Mutating a nanobody against Ala-tRNA(Pro) hydrolase

The starting design is a 122-residue nanobody that sits against an Ala-tRNA(Pro) hydrolase from Bacillaceae, using all three CDR loops and a little framework. The structures here are computed, so every effect on binding is a prediction rather than a measurement.

Target sequence: MKVEQEQTVYDILDQLNISYTRYEHVPVFTVEEIRNLDTFIPGEHCKNLFLRNRKGDQHFLVIVSEARYVDLKRLSQLIDSTSLSLASSDRLNKHLNVNPGAVGPLGLINDMNKHVHVVLDSDLLDKDTINFHPNVNTATINLSVRDFRRLLVWTNNPTSYVKF

Starting nanobody: QVQLQESGGGLVQPGGSLRLSCAASGFTSSIAAMSWVRQAPGEGREWVSSIIVSDGRTYYDDSVKGRFTIARDNVKNTLYLLMDSLKSDDTAVYYCTTVYWDERYADYHKVWGQGTQVTVSS

Predicted structure:
Amino acid sequence: MKVEQEQTVYDILDQLNISYTRYEHVPVFTVEEIRNLDTFIPGEHCKNLFLRNRKGDQHFLVIVSEARYVDLKRLSQLIDSTSLSLASSDRLNKHLNVNPGAVGPLGLINDMNKHVHVVLDSDLLDKDTINFHPNVNTATINLSVRDFRRLLVWTNNPTSYVKF
Amino acid sequence: QVQLQESGGGLVQPGGSLRLSCAASGFTSSIAAMSWVRQAPGEGREWVSSIIVSDGRTYYDDSVKGRFTIARDNVKNTLYLLMDSLKSDDTAVYYCTTVYWDERYADYHKVWGQGTQVTVSS
Repeated sequence: MKVEQEQTVYDILDQLNISYTRYEHVPVFTVEEIRNLDTFIPGEHCKNLFLRNRKGDQHFLVIVSEARYVDLKRLSQLIDSTSLSLASSDRLNKHLNVNPGAVGPLGLINDMNKHVHVVLDSDLLDKDTINFHPNVNTATINLSVRDFRRLLVWTNNPTSYVKF
Repeated sequence: QVQLQESGGGLVQPGGSLRLSCAASGFTSSIAAMSWVRQAPGEGREWVSSIIVSDGRTYYDDSVKGRFTIARDNVKNTLYLLMDSLKSDDTAVYYCTTVYWDERYADYHKVWGQGTQVTVSS
């Protein structure tokens, strides 16, 4: 049962004075699907992976450029973690209160305990604008990378910057 | 890898009904969503309907809403599209698609079936 997740995102962005453009679309799961939409969405598209360590007591939100291949073994070494795997939908709901097609940094609004560790592709910081789901996979919002960084500061989750 | 096999297409009169089926096999436990997409002759692909595996939420294109029903049998990993009140506009090849997590590449992949022809003739 889903609550009004999307409106909560906009309320927070408005409080932070963050400008964004909203694009409504059919449900998508992959960046390829976003690129195949009839509506062109400008800016950087990202892969957003919600991973966990072997024990399942640590969770990671990995945000990478669309073209990036993610080698989970190499990533685990880079962030000093045991082996990484995709977290279950139950874990995703528990920590970020979103479903699998809607993973992204706007889910961090729901992580009151700051449990989730953000792993950010440092190449994204050089871009002008960036796209994320507003906690639903039937919409995409475009915002400046500068404002994305302000959002990450506001959510205050632990963050690692990684060259993939 | 996931494989998809559609069935249930055919010739039907306007106002008629059909049920399409799509059997999924392979690494089906990692399927996140299943969808129907159609393509009429000389047209682009048109998304029809989707179902999300984790919570069963369904989505429909406005042109089929109220006439088509998507459903999934979790035990058999079979996707259905129940099509009622068919119109000539619904004539197309209907494709089943899935999105699944591929652990080898740490990414989601989309797979398409071969398609099944639905023809609505007046």

Numbering runs sequentially along each chain, without an antibody scheme. The binder's A33, I52 and V99, one from each CDR, gather around the target's F29. Framework W47 lies against target V26 and P27. In CDR2, Y59 rests on target P27 and T138, and D55 hydrogen-bonds to target N99.

In CDR3, W101 covers target L49 and L86, Y105 meets target Y69, and A106 fits against target V70 and L72. The same loop forms salt bridges from D107 to target K47 and from K110 to target E33. Each candidate is made from the best design so far, called the baseline, and compared with it.

Does R104E reduce predicted binding to the target? No, modelled binding holds about level. The CDR3 arginine only grazes target Y69, and glutamate does the same. With so little contact, reversing the charge seems to matter little. The starting design remains the baseline.

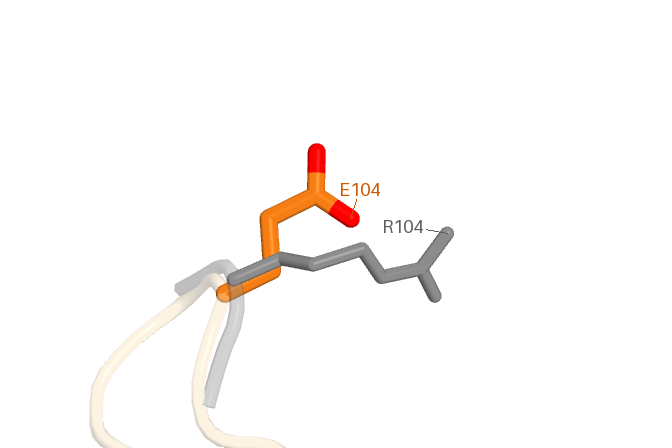
R104E, with no target residue near enough to draw; close-ups show old side chains in gray, new ones in orange and target residues in blue. Dashes in these pictures mark polar contacts in a single prediction; the text counts only contacts that most of the models share.

Might R57L make this a weaker binder in the model? Not weaker, just about equivalent in the prediction. In CDR2, R57 brushes target K2 and N99, while leucine keeps only the faint touch on N99. The arginine apparently contributes little, but leucine offers no gain and is not kept.

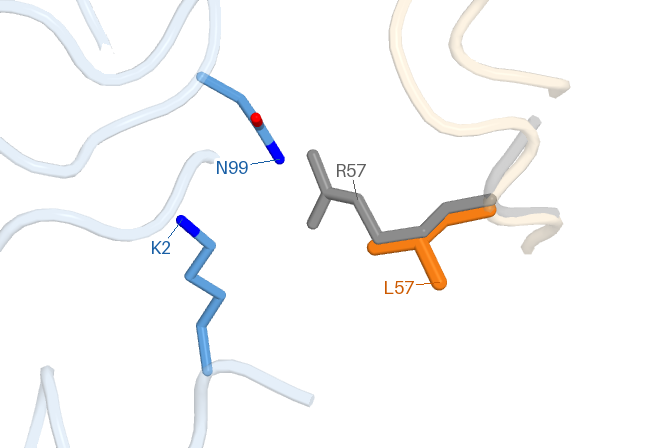
R57L beside target K2 and N99.

Do R57N and R104W together improve predicted binding? No, the candidate is predicted to bind far worse. The arginines make only light contacts, R57 with target K2 and N99 and R104 with target Y69, yet the mutant cannot be placed reliably. Those contacts do not explain the loss, and neither mutation can be blamed separately.

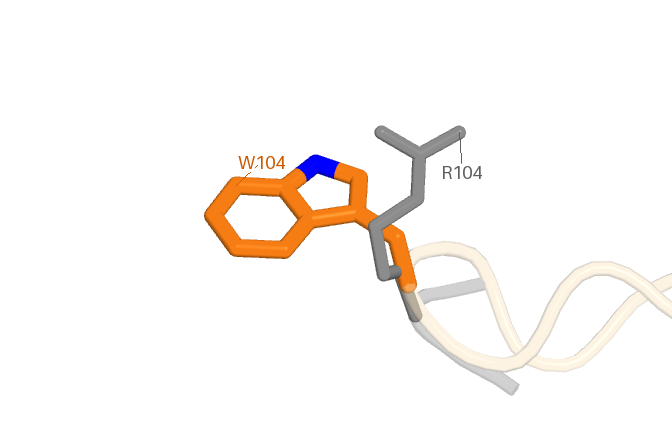
R104W laid onto the baseline's pose, with no target residue near enough to draw.

Does pairing V99W with Y108V reduce modelled binding? Yes, predicted binding falls sharply. In the baseline's CDR3, V99 presses on target F29, and Y108 skims target F29, T30, L86 and P100. The candidate has no dependable pose. Tryptophan may crowd a space suited to valine, or losing the tyrosine ring may leave a gap; the pair cannot distinguish these possibilities.

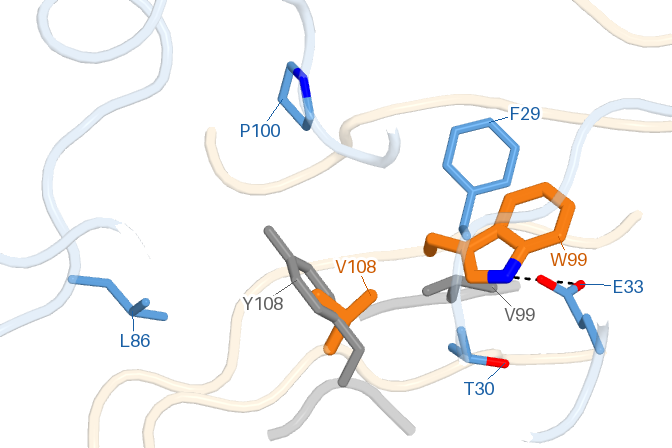
V99W and Y108V with target F29, T30, E33, L86 and P100.

Would W101Y be expected to make a weaker binder? Yes, a much weaker one in the prediction. The CDR3 tryptophan lies across target L49 and L86, and with tyrosine the model finds no convincing fit. A smaller, more polar ring probably covers these two leucines less well, even though it is still aromatic.

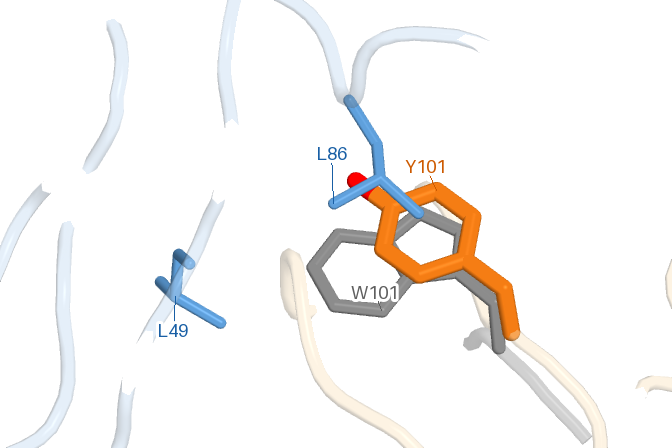
W101Y beside target L49 and L86.

Do S50F and S54K make the nanobody bind better in the model? No, it is predicted to bind worse. Within CDR2, S50 has no stable target contact, and S54 lightly meets target S89, N99 and P100. The mutant's placement is uncertain. Either larger side chain could be hard to accommodate, but their effects are not separated.

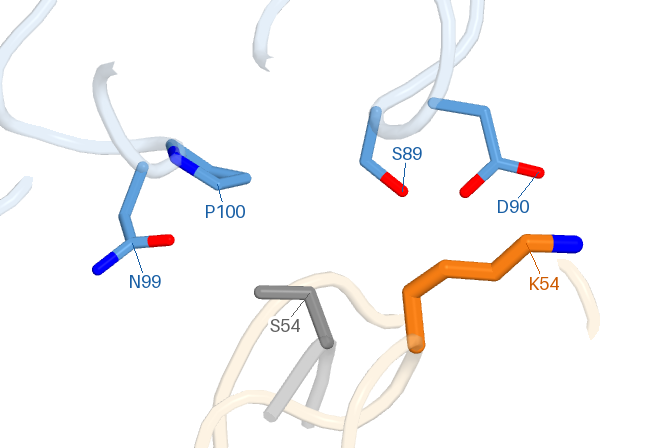
S54K with target S89, D90, N99 and P100.

Does K110V reduce predicted binding? Yes, the computed loss is large. This CDR3 lysine both lies against target E33 and forms a salt bridge with it, whereas the valine candidate has no trustworthy pose. Valine is short and uncharged, so losing both the reach and the charge pairing is a likely cause.

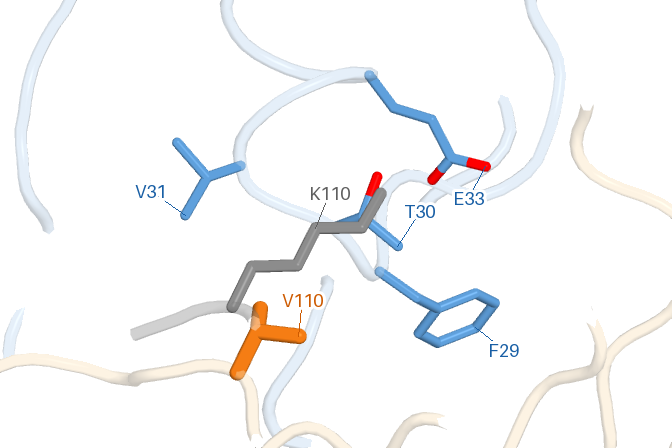
K110V with target F29, T30, V31 and E33.

Could Y108I leave the binder weaker in the model? Yes, it is predicted to be far weaker. Y108 in CDR3 makes only glancing contact with target F29, T30, L86 and P100, yet replacing it alone leaves the binding pose unresolved. Its flat ring may fill space or support the loop in a way that branched isoleucine cannot.

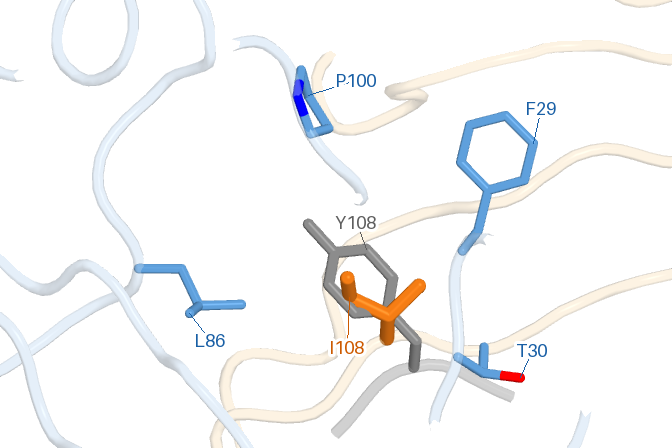
Y108I among target F29, T30, L86 and P100.

Does S54I with Y108H improve modelled binding? No, predicted binding is much worse. The baseline's light contacts, from S54 to target S89, N99 and P100 and from Y108 to the patch around target F29 and L86, give way to an uncertain pose. Histidine may be a poor substitute for tyrosine, although added bulk at position 54 could also be responsible.

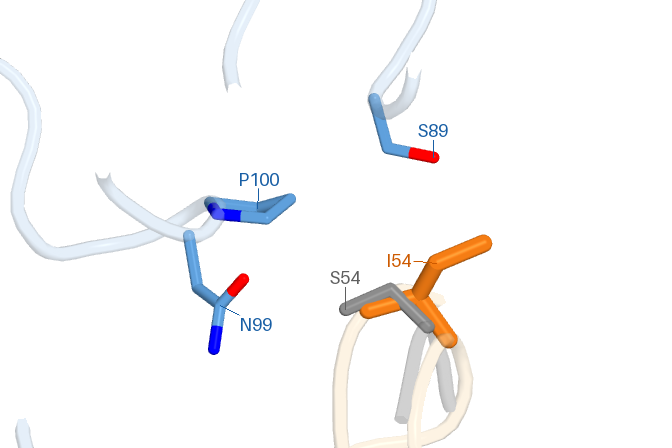
S54I beside target S89, N99 and P100.

Does D107S reduce binding in the prediction? Yes, modelled binding drops steeply. The CDR3 aspartate forms a salt bridge with target K47, and the serine version cannot be positioned with confidence. Serine is polar but neutral, which suggests that this site needs the negative charge opposite the lysine.

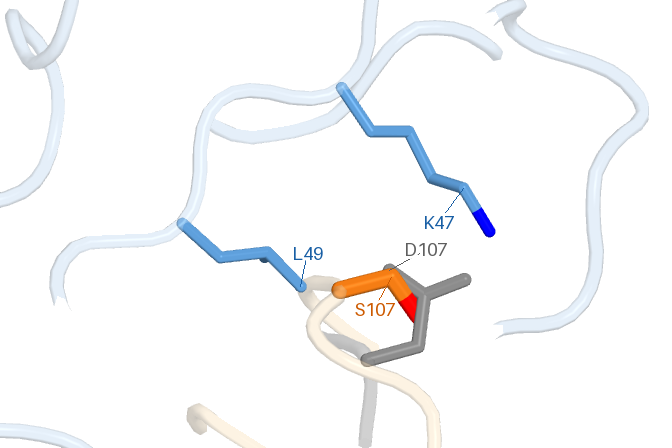
D107S laid onto the baseline's pose, with target K47 and L49.

Might S54G make for a weaker predicted binder? Not weaker, just comparable in the model. Glycine gives up the CDR2 serine's slight contacts with target S89, N99 and P100 and makes no lasting ones of its own. Those contacts appear dispensable. With nothing gained, the baseline is still the starting design.

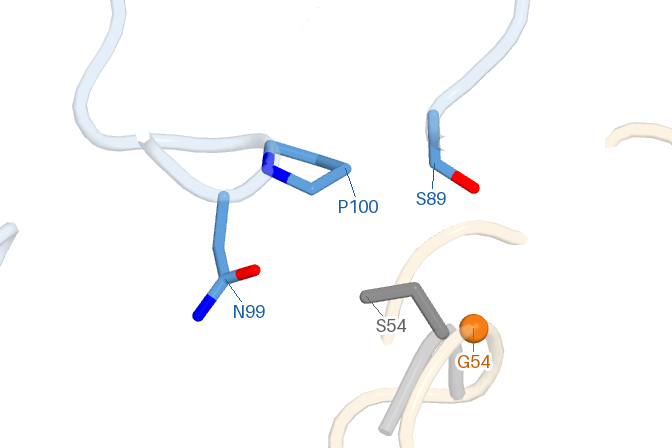
S54G with target S89, N99 and P100.

Do R57T and R104E together improve predicted binding? Yes, modelled binding goes up. Where R57 only brushes target K2 and N99, T57 hydrogen-bonds to K2, while position 104 still just grazes target Y69. Since R104E alone changes little, threonine is the likelier contributor, perhaps because it replaces a positive charge near the lysine with a hydrogen-bond partner. It is not tested alone, however, and both mutations enter the new baseline.

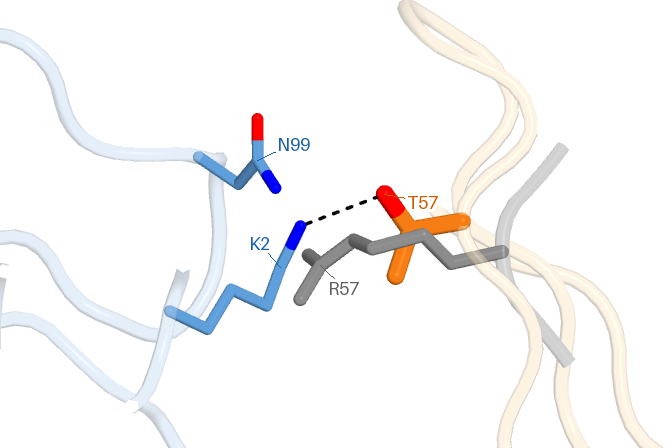
R57T beside target K2 and N99.

Does H109R reduce the new baseline's predicted binding? No, computed binding stays about the same. Neither histidine nor arginine keeps a steady hold on the target from this CDR3 position, which may explain why it accepts a change when its neighbors Y108 and K110 do not. The mutation is not carried forward.

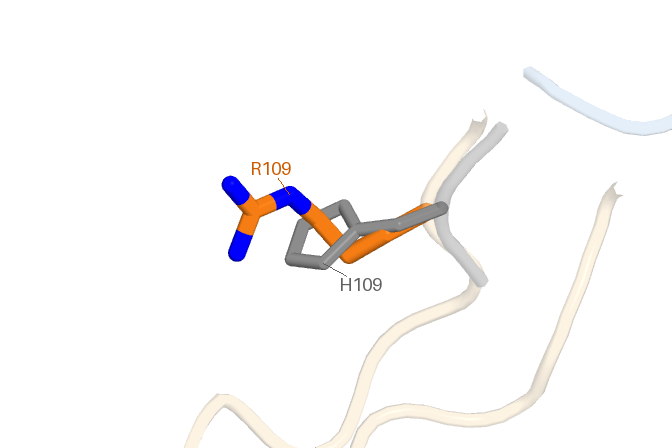
H109R, with no target residue near enough to draw.

Would W101P with Y105F be expected to weaken the binder? Yes, predicted binding is far weaker. In the baseline's CDR3, W101 rests on target L49 and L86, while Y105 now only skims target Y69 and V70. No reliable pose emerges for the pair. Proline removes the broad ring and restricts the backbone, a plausible cause, though an effect of losing the Y105 hydroxyl cannot be excluded.

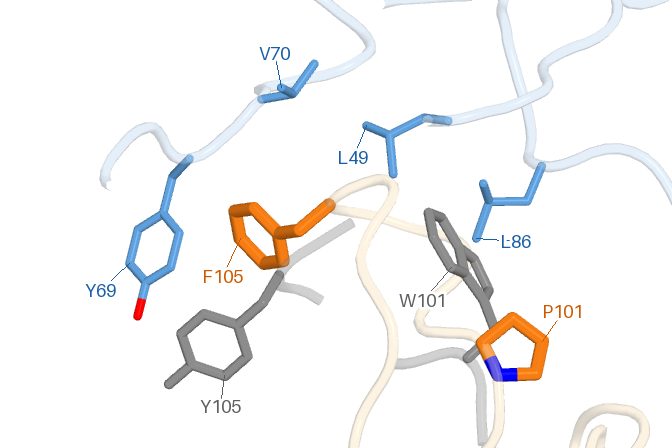
W101P and Y105F with target L49, Y69, V70 and L86.

Does W101Y improve modelled binding now that T57 and E104 are present? No, it is again predicted to bind far worse. Tryptophan's contact with target L49 and L86 gives way to an uncertain fit. The same result on two baselines strengthens the inference that this nonpolar patch needs the larger ring.

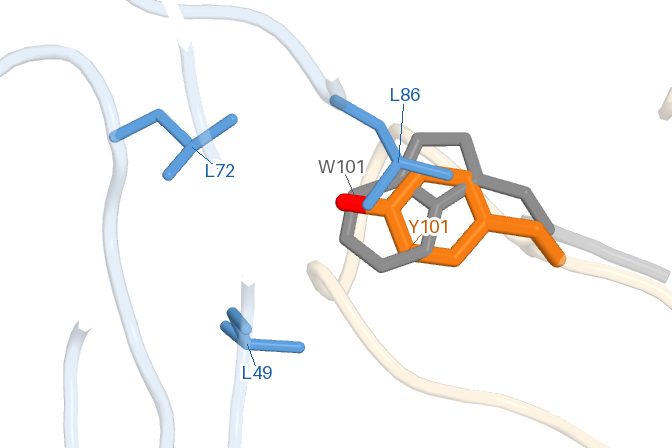
W101Y with target L49, L72 and L86.

Does A106M reduce predicted binding? Yes, by a wide margin in the model. The CDR3 alanine sits against target L72, and the methionine candidate has no well-defined placement. Both side chains are nonpolar, so size is the likely problem: a space that fits a methyl group may have no room for a longer chain.

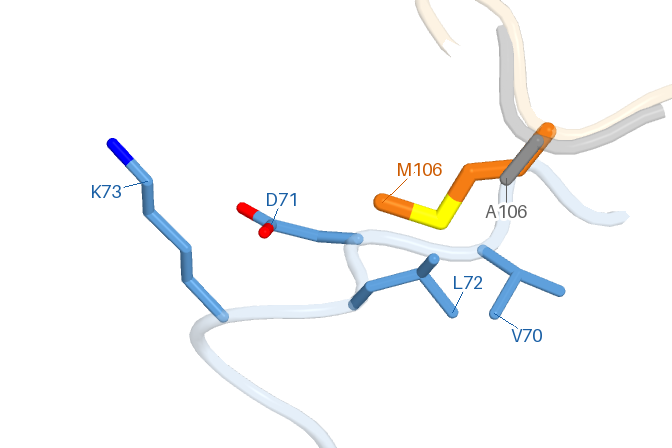
A106M laid onto the baseline's pose, with target V70, D71, L72 and K73.

Could D55Y and Y108P together make a weaker binder in the model? Yes, the prediction is much weaker. In this baseline, D55 in CDR2 forms a salt bridge with target K2 and a hydrogen bond to target N99, while Y108 lightly touches target F29, T30, L86 and P100. The mutant's pose is unresolved. Losing the acid, replacing a CDR3 ring with proline, or both could account for the result.

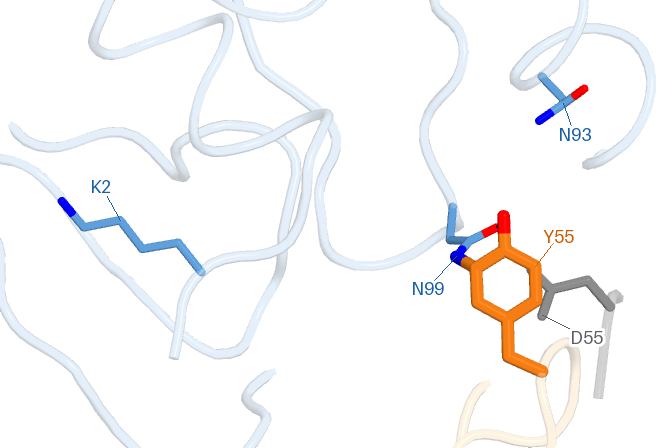
D55Y with target K2, N93 and N99.

Does I52E make the nanobody bind better in the model? Yes, predicted binding rises greatly. In CDR2, isoleucine rests against target F29 and N99. Glutamate keeps both contacts and adds a salt bridge to target K2 and a hydrogen bond to N99; elsewhere, the binder's V99 gains contact with target T30. Glutamate's carbon stem probably preserves the packing while its charged tip satisfies the polar groups nearby. The mutation is kept.

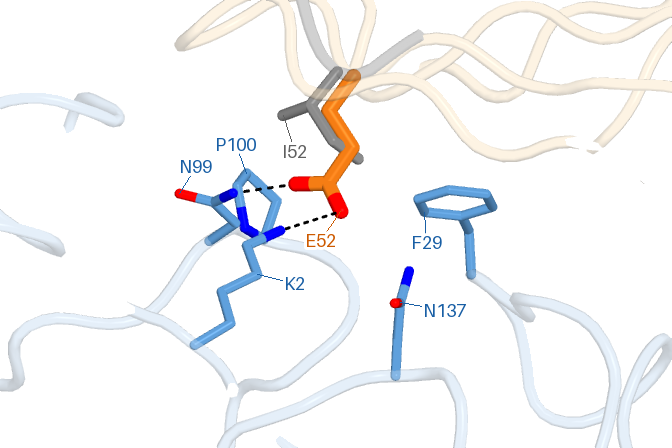
I52E with target K2, F29, N99, P100 and N137.

The best design overall carries I52E, R57T and R104E. It is predicted to bind far better than the start, and its interface is modelled with confidence.

Final nanobody: QVQLQESGGGLVQPGGSLRLSCAASGFTSSIAAMSWVRQAPGEGREWVSSIEVSDGTTYYDDSVKGRFTIARDNVKNTLYLLMDSLKSDDTAVYYCTTVYWDEEYADYHKVWGQGTQVTVSS

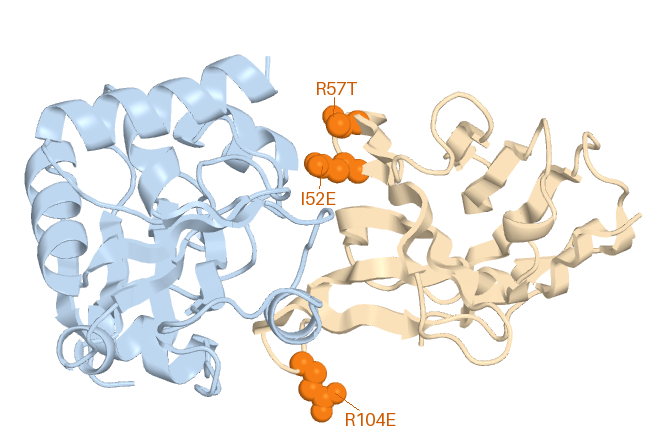
The whole final complex, with the target in pale blue, the binder in pale orange and the side chains changed by I52E, R57T and R104E as orange spheres.

What does this target want from a binder? The predictions favor an acidic and polar CDR2 facing target K2 and N99. The binder's E52 engages both, D55 hydrogen-bonds to N99, and T57 now rests against K2. Binder Y59 hydrogen-bonds to target K2 and N137 while covering P27 and T138. Nonpolar packing continues alongside, with binder A33 and V99 on target F29, and binder W47 on target V26 and P27.

In CDR3, the predictions favor tryptophan at 101 over target L49 and L86, a small alanine at 106 against target L72, and tyrosine at 108, which settles against target L86 in the final design. They also favor complementary charges, with an acid at 107 for target K47 and lysine at 110 for target E33.

The changes to avoid, by these predictions, are shrinking W101, enlarging A106, replacing Y108 and removing either CDR3 salt bridge. Bulk at binder positions 50, 54, 55, 99 and 104 is suspect, although it appears only in paired mutations. Positions 54, 57, 104 and 109 accept at least some substitutions, but light contact alone does not show that a residue is free to change.